# Fitting an antibody to a charged and nonpolar face of CheW

One face of CheW, a chemotaxis coupling protein here taken from Bacillota, sets arginines and lysines beside exposed isoleucines, leucines and valines. A binder must cover the nonpolar surface without stranding the charges, which are costly to remove from water. The structures and binding effects described here all come from computation, not measurement.

The target sequence is: MSVQLVVFALGTDEYGIDISTINGILRAKKFKIQSLPDTDKSIEGIINLRGQINYIFNLRTKFNLVKKEFLEESKFIMLNVNGSTTGCIVDEVTDIVKLDDQDIQLAPEFINTCSSSYITGIGKLEDRMIIILDPQKIFAKEINLIE

The starting antibody Fv is: VH: QVQLQQSGPGLVKPSGTLSLTCAVSGASSSGNYTDSWVRQSPGRGLEWIGGIDSSGTTNYSPSLKSRVTMSVDQPKNQFSLHLTSVTAADTAVYYCARGNVVITYWGQGTLVTVSS VL: DIQLTQSPSSLSVSVGDRVTITCRASQAIDDFFAWYQQKPGKAPKLLLYAVDVKQSGVPSRFSGSGSGTDFTLTISSLQPEDFATYYCQHDYGKTFFGGGTKVEIK

Heavy- and light-chain residues carry the prefixes H: and L:, while target residues have none. Numbering runs sequentially along each chain, not by an antibody scheme. Each variant is built on and compared with the parent sequence, the best design so far.

## CDR-L2 and CDR-L3, with a neighbouring loop

The L:D52->I variant looks like a far worse binder than the parent sequence in the prediction. In CDR-L2, L:D52 forms a salt bridge with K75. Isoleucine cannot pair with lysine, which may explain the loss, although the variant yields no reliable pose to inspect.

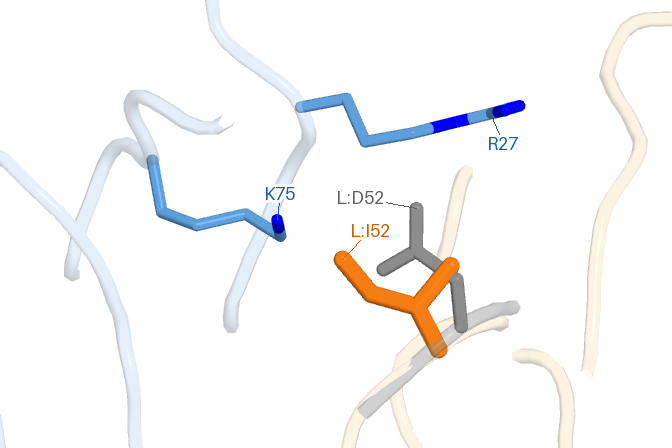
L:D52->I is overlaid on the parent's pose near R27 and K75, with the old side chain gray, the new one orange and target residues blue. These views use one predicted model apiece and draw its polar contacts as dashes; the discussion ignores those that don't recur across predictions.

The computed verdict on L:Y92->E is essentially unchanged binding. In CDR-L3, tyrosine packs against R50, a target loop residue, whereas glutamate only grazes it. A favorable charge may offset the lost packing, but no salt bridge appears.

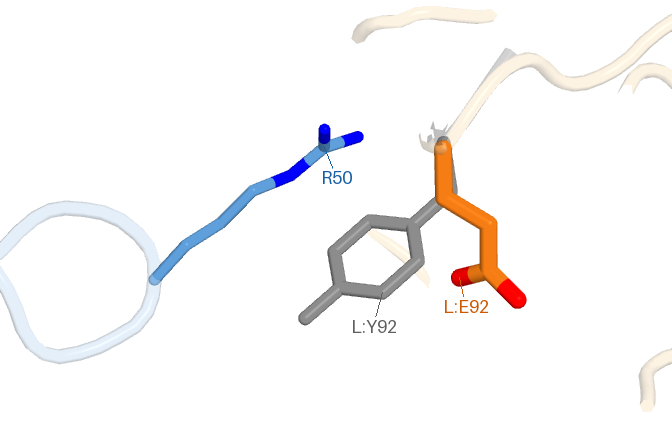
L:Y92->E is shown beside R50.

L:D31->A + L:Y92->Q greatly weakens predicted binding. In CDR-L1, L:D31 packs on L26 and R27, hydrogen-bonds to the R27 backbone and forms a salt bridge with its side chain. Alanine can make neither polar interaction, and glutamine removes the ring that lies against R50. No dependable pose emerges, and this variant cannot apportion the blame.

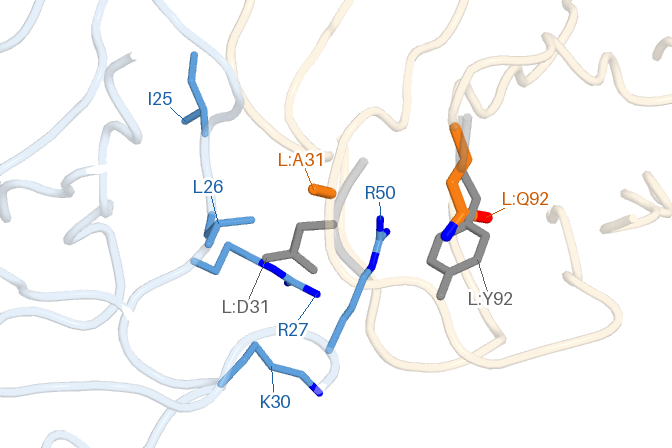
L:D31->A + L:Y92->Q is shown with L26, R27, K30 and R50.

In the L:Y92->D variant, modelled recognition of the target is improved, and this becomes the parent sequence. Aspartate only brushes R50, while H:V101 gains packing on N23. A negative charge near arginine may help, but glutamate offers that too, and the local contacts do not explain why only the shorter acid gains.

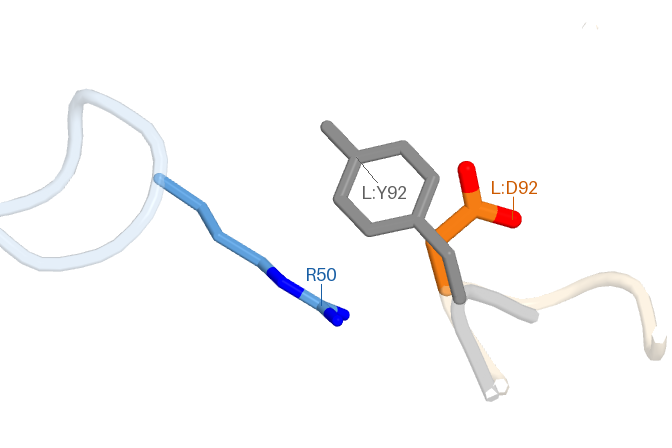
L:Y92->D is shown next to R50.

The L:Q55->N variant looks like neither a better nor a worse binder in the model. This CDR-L2 glutamine lightly touches Q4 and I96. The shorter asparagine hydrogen-bonds to Q4, and L:S56 gains packing on V97. Such a bond may simply replace one with water, for little net benefit. The parent keeps its glutamine.

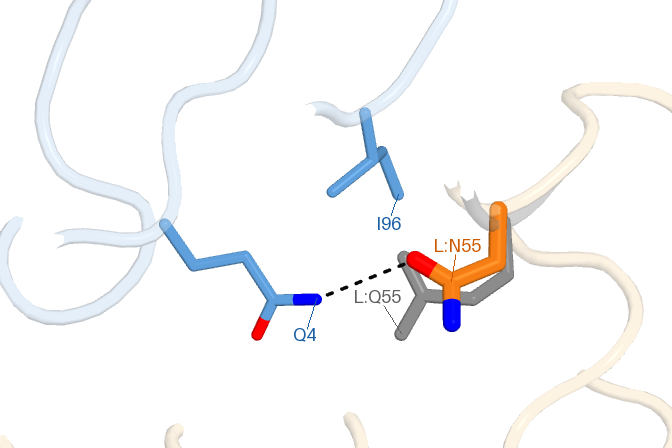
L:Q55->N is shown with Q4 and I96.

The predicted verdict on L:D92->Q is reduced binding. Both side chains have only marginal contact with R50, so the contacts offer no explanation. Losing the charge plausibly costs some longer-range attraction, although the glutamate result suggests that length matters too.

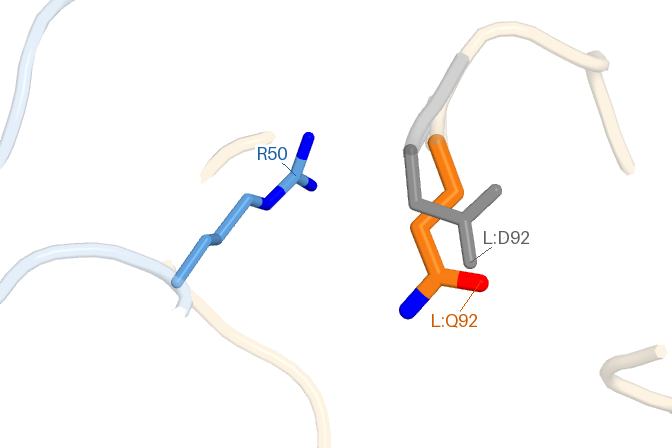
L:D92->Q is shown beside R50.

## CDR-L1 against the target strand

L:F32->V sharply weakens computed binding. The phenylalanine packs on strand residues G24 and L26 and on R50, while valine scarcely reaches them. Glycine has no side chain, so it probably leaves room that a flat ring fills well. New contacts to Q4 from H:T104 and H:Y105 do not compensate.

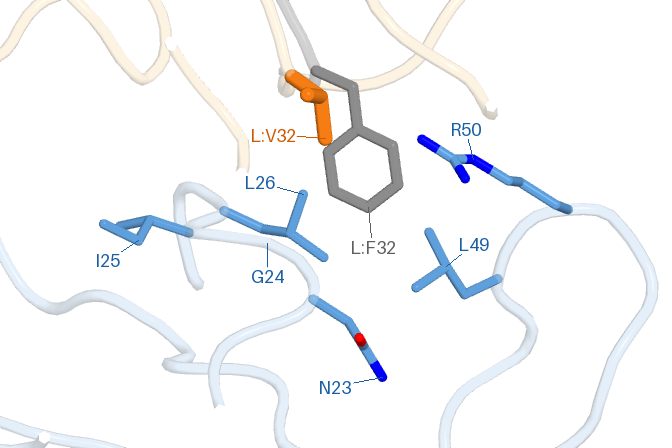
L:F32->V is shown among G24, L26, R50 and their neighbours.

In the L:D31->Q variant, predicted recognition is far poorer than in the parent sequence, and the pose becomes uncertain. Glutamine can still form hydrogen bonds, but it is longer and uncharged. The grip on R27 thus seems to need more than polarity.

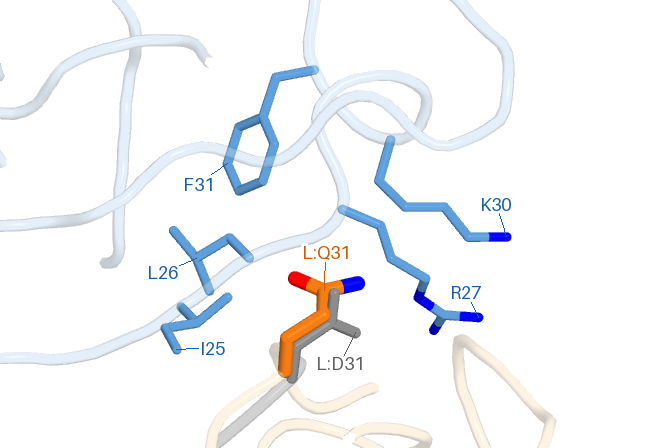
L:D31->Q is overlaid on the parent's pose near L26, R27 and K30.

## CDR-H1 at the target's N-terminus

The H:G26->F variant is expected to bind about as well as the parent sequence. The glycine just brushes M1, and phenylalanine finds no lasting contact. A large nonpolar group presumably earns nothing without a surface to bury it against.

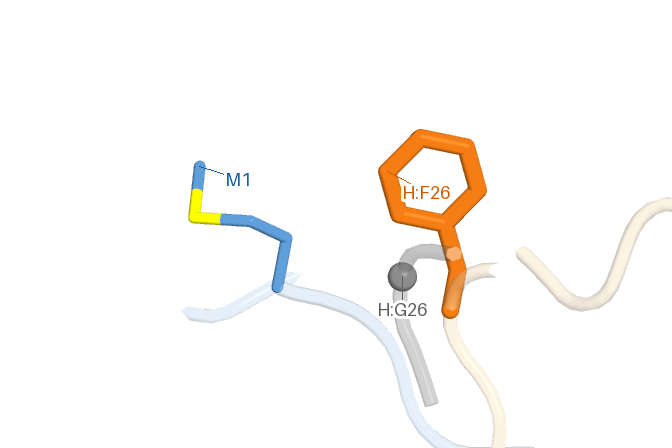
H:G26->F is shown near M1.

The modelled verdict on H:G26->A is essentially unchanged binding. Alanine also loses the faint touch on M1, while L:V53 picks up packing on D95 elsewhere. With small and large replacements faring alike, the position appears peripheral, and the parent retains glycine.

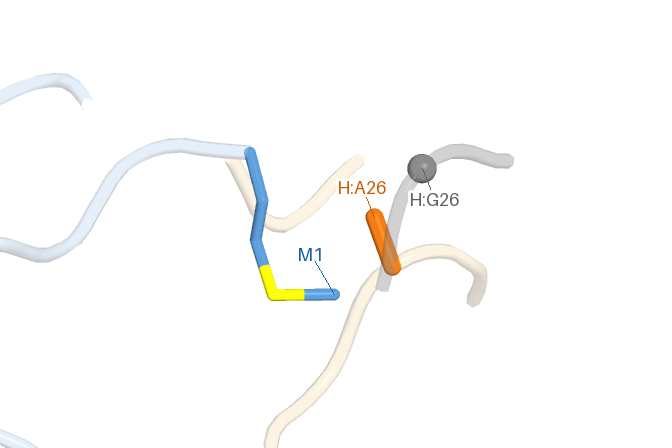
H:G26->A is shown near M1.

## CDR-L1 and CDR-L2 across the strands

L:V51->W + L:V53->R greatly weakens predicted binding. These CDR-L2 valines pack on R27 and V93, respectively. Tryptophan might crowd R27, and arginine brings positive charge near K75. With no trustworthy pose and two simultaneous substitutions, neither explanation can be singled out.

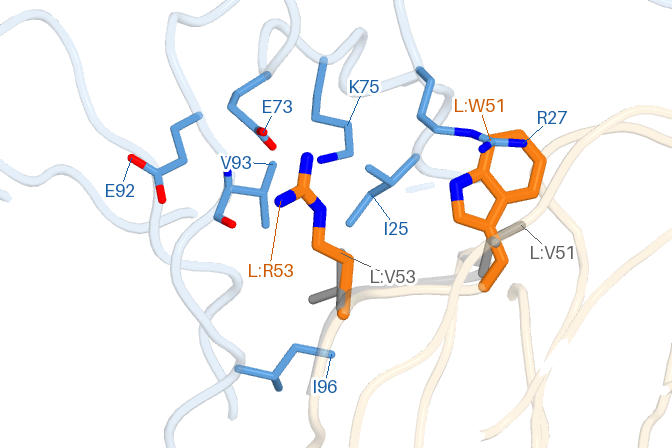
L:V51->W + L:V53->R is overlaid on the parent's pose near R27, K75 and V93.

In the L:D31->I variant, computed recognition is far poorer than in the parent sequence, again without a reliable pose. Isoleucine could in principle pack on L26, but it cannot supply the salt bridge or side-chain hydrogen bonding to R27. Together with the glutamine result, this points to the short carboxylate as the important feature.

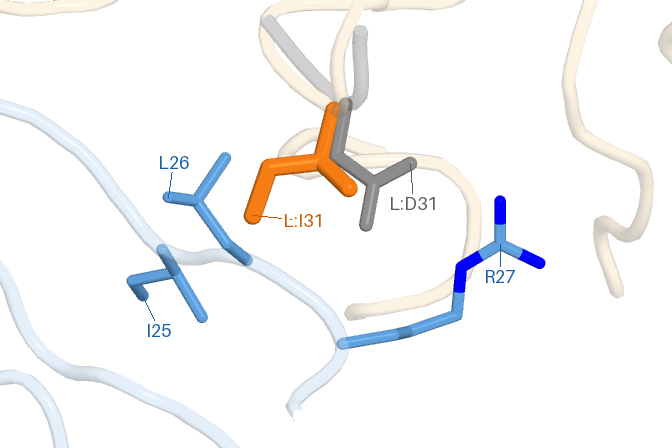
L:D31->I is overlaid on the parent's pose beside I25, L26 and R27.

The L:F32->W variant looks like a worse binder in the prediction. Tryptophan keeps the packing on G24, L26 and R50 and adds N23, so the contacts alone do not account for the decline. The bulkier ring may fit less comfortably, though it costs less than shrinking to valine.

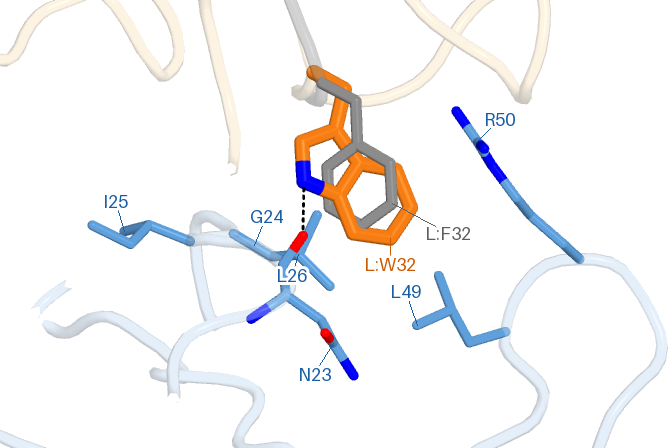
L:F32->W is shown among N23, G24, L26 and R50.

The predicted verdict on L:V53->L + L:Q55->N is improved binding, and both substitutions enter the parent sequence. Leucine keeps valine's packing on V93 and also reaches K75, whose side chain is largely hydrocarbon. L:N55 holds no stable contact this time, where glutamine grazed Q4 and I96, and L:Y49 loses its packing on I25. Because L:Q55->N alone makes little difference, leucine is the likelier source of the gain, though it is not tested separately.

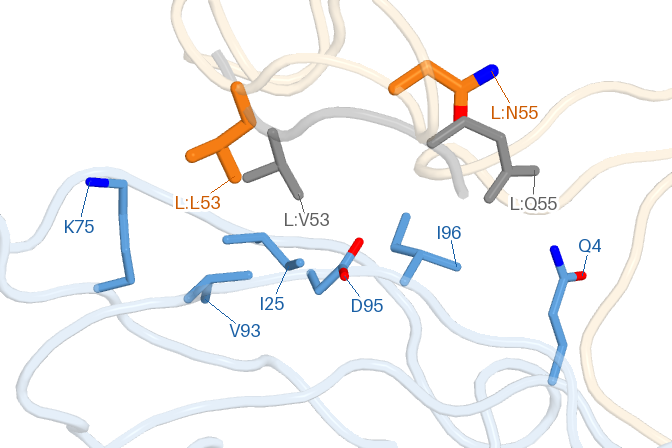
L:V53->L + L:Q55->N is shown with Q4, K75, V93 and I96.

## CDR-H3 beside a target helix

H:T104->V strengthens predicted binding and is carried forward. In the parent, threonine has no persistent target contact. Valine, similar in shape but with a methyl in place of the hydroxyl, packs on the helical residue I19, a natural nonpolar partner.

The pose also shifts. H:N100 gains hydrogen bonds to N23 and the T21 backbone, and L:D30 packs on L26. Hydrogen bonds are lost from H:N32 to the S20 backbone, H:N100 to the I22 backbone and H:Y105 to Q4. The gain may therefore reflect the whole rearrangement as well as the new packing.

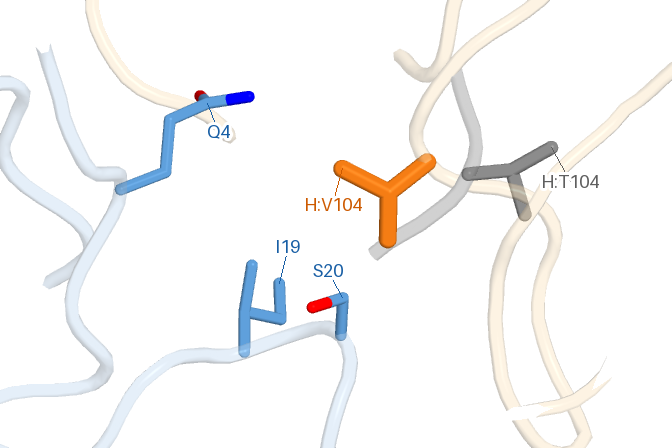
H:T104->V is shown with Q4, I19 and S20, with the old binder overlaid on the new pose.

## What CheW wants from a binder

The best design carries L:V53->L + L:Q55->N + L:Y92->D + H:T104->V. It is predicted to bind far better than the start, with a confidently modelled interface.

Its sequence is: VH: QVQLQQSGPGLVKPSGTLSLTCAVSGASSSGNYTDSWVRQSPGRGLEWIGGIDSSGTTNYSPSLKSRVTMSVDQPKNQFSLHLTSVTAADTAVYYCARGNVVIVYWGQGTLVTVSS VL: DIQLTQSPSSLSVSVGDRVTITCRASQAIDDFFAWYQQKPGKAPKLLLYAVDLKNSGVPSRFSGSGSGTDFTLTISSLQPEDFATYYCQHDDGKTFFGGGTKVEIK

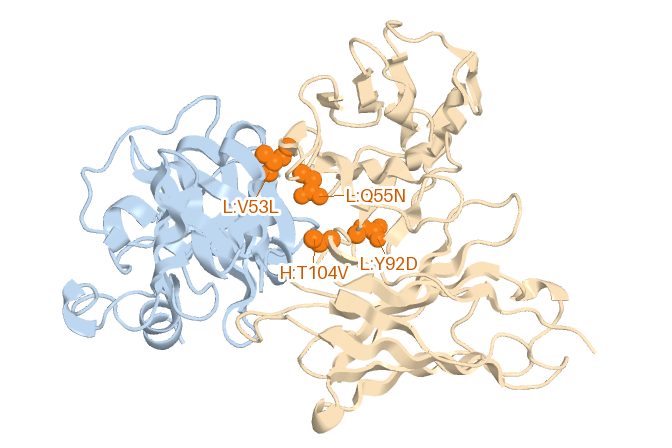
The whole final complex shows the target in pale blue, the binder in pale orange and the side chains that differ from the start as orange spheres.

The predictions favor short acids facing the target's basic residues. L:D31 pairs with R27 and, in the final model, K30. Aspartate is also the preferred residue tried at L:92, near R50, and at L:52, although its starting salt bridge to K75 is not evident in the final model. L:D30 and the L:D91 backbone engage R50, and H:N100 hydrogen-bonds around S20, T21 and N23, but these positions are untested.

For packing, the predictions favor phenylalanine at L:32 over G24 and L26, probably leucine at L:53 against V93 and I96, and valine at H:104 against I19. The untested L:Y49 and L:A50 cover I25. H:26 and L:55 appear to offer little by themselves.

The models argue against uncharged replacements for the aspartates tested, a smaller or larger side chain at L:32, and tryptophan at L:51 combined with arginine at L:53. Overall, they favor keeping the charges paired and sizing each nonpolar side chain to the space available.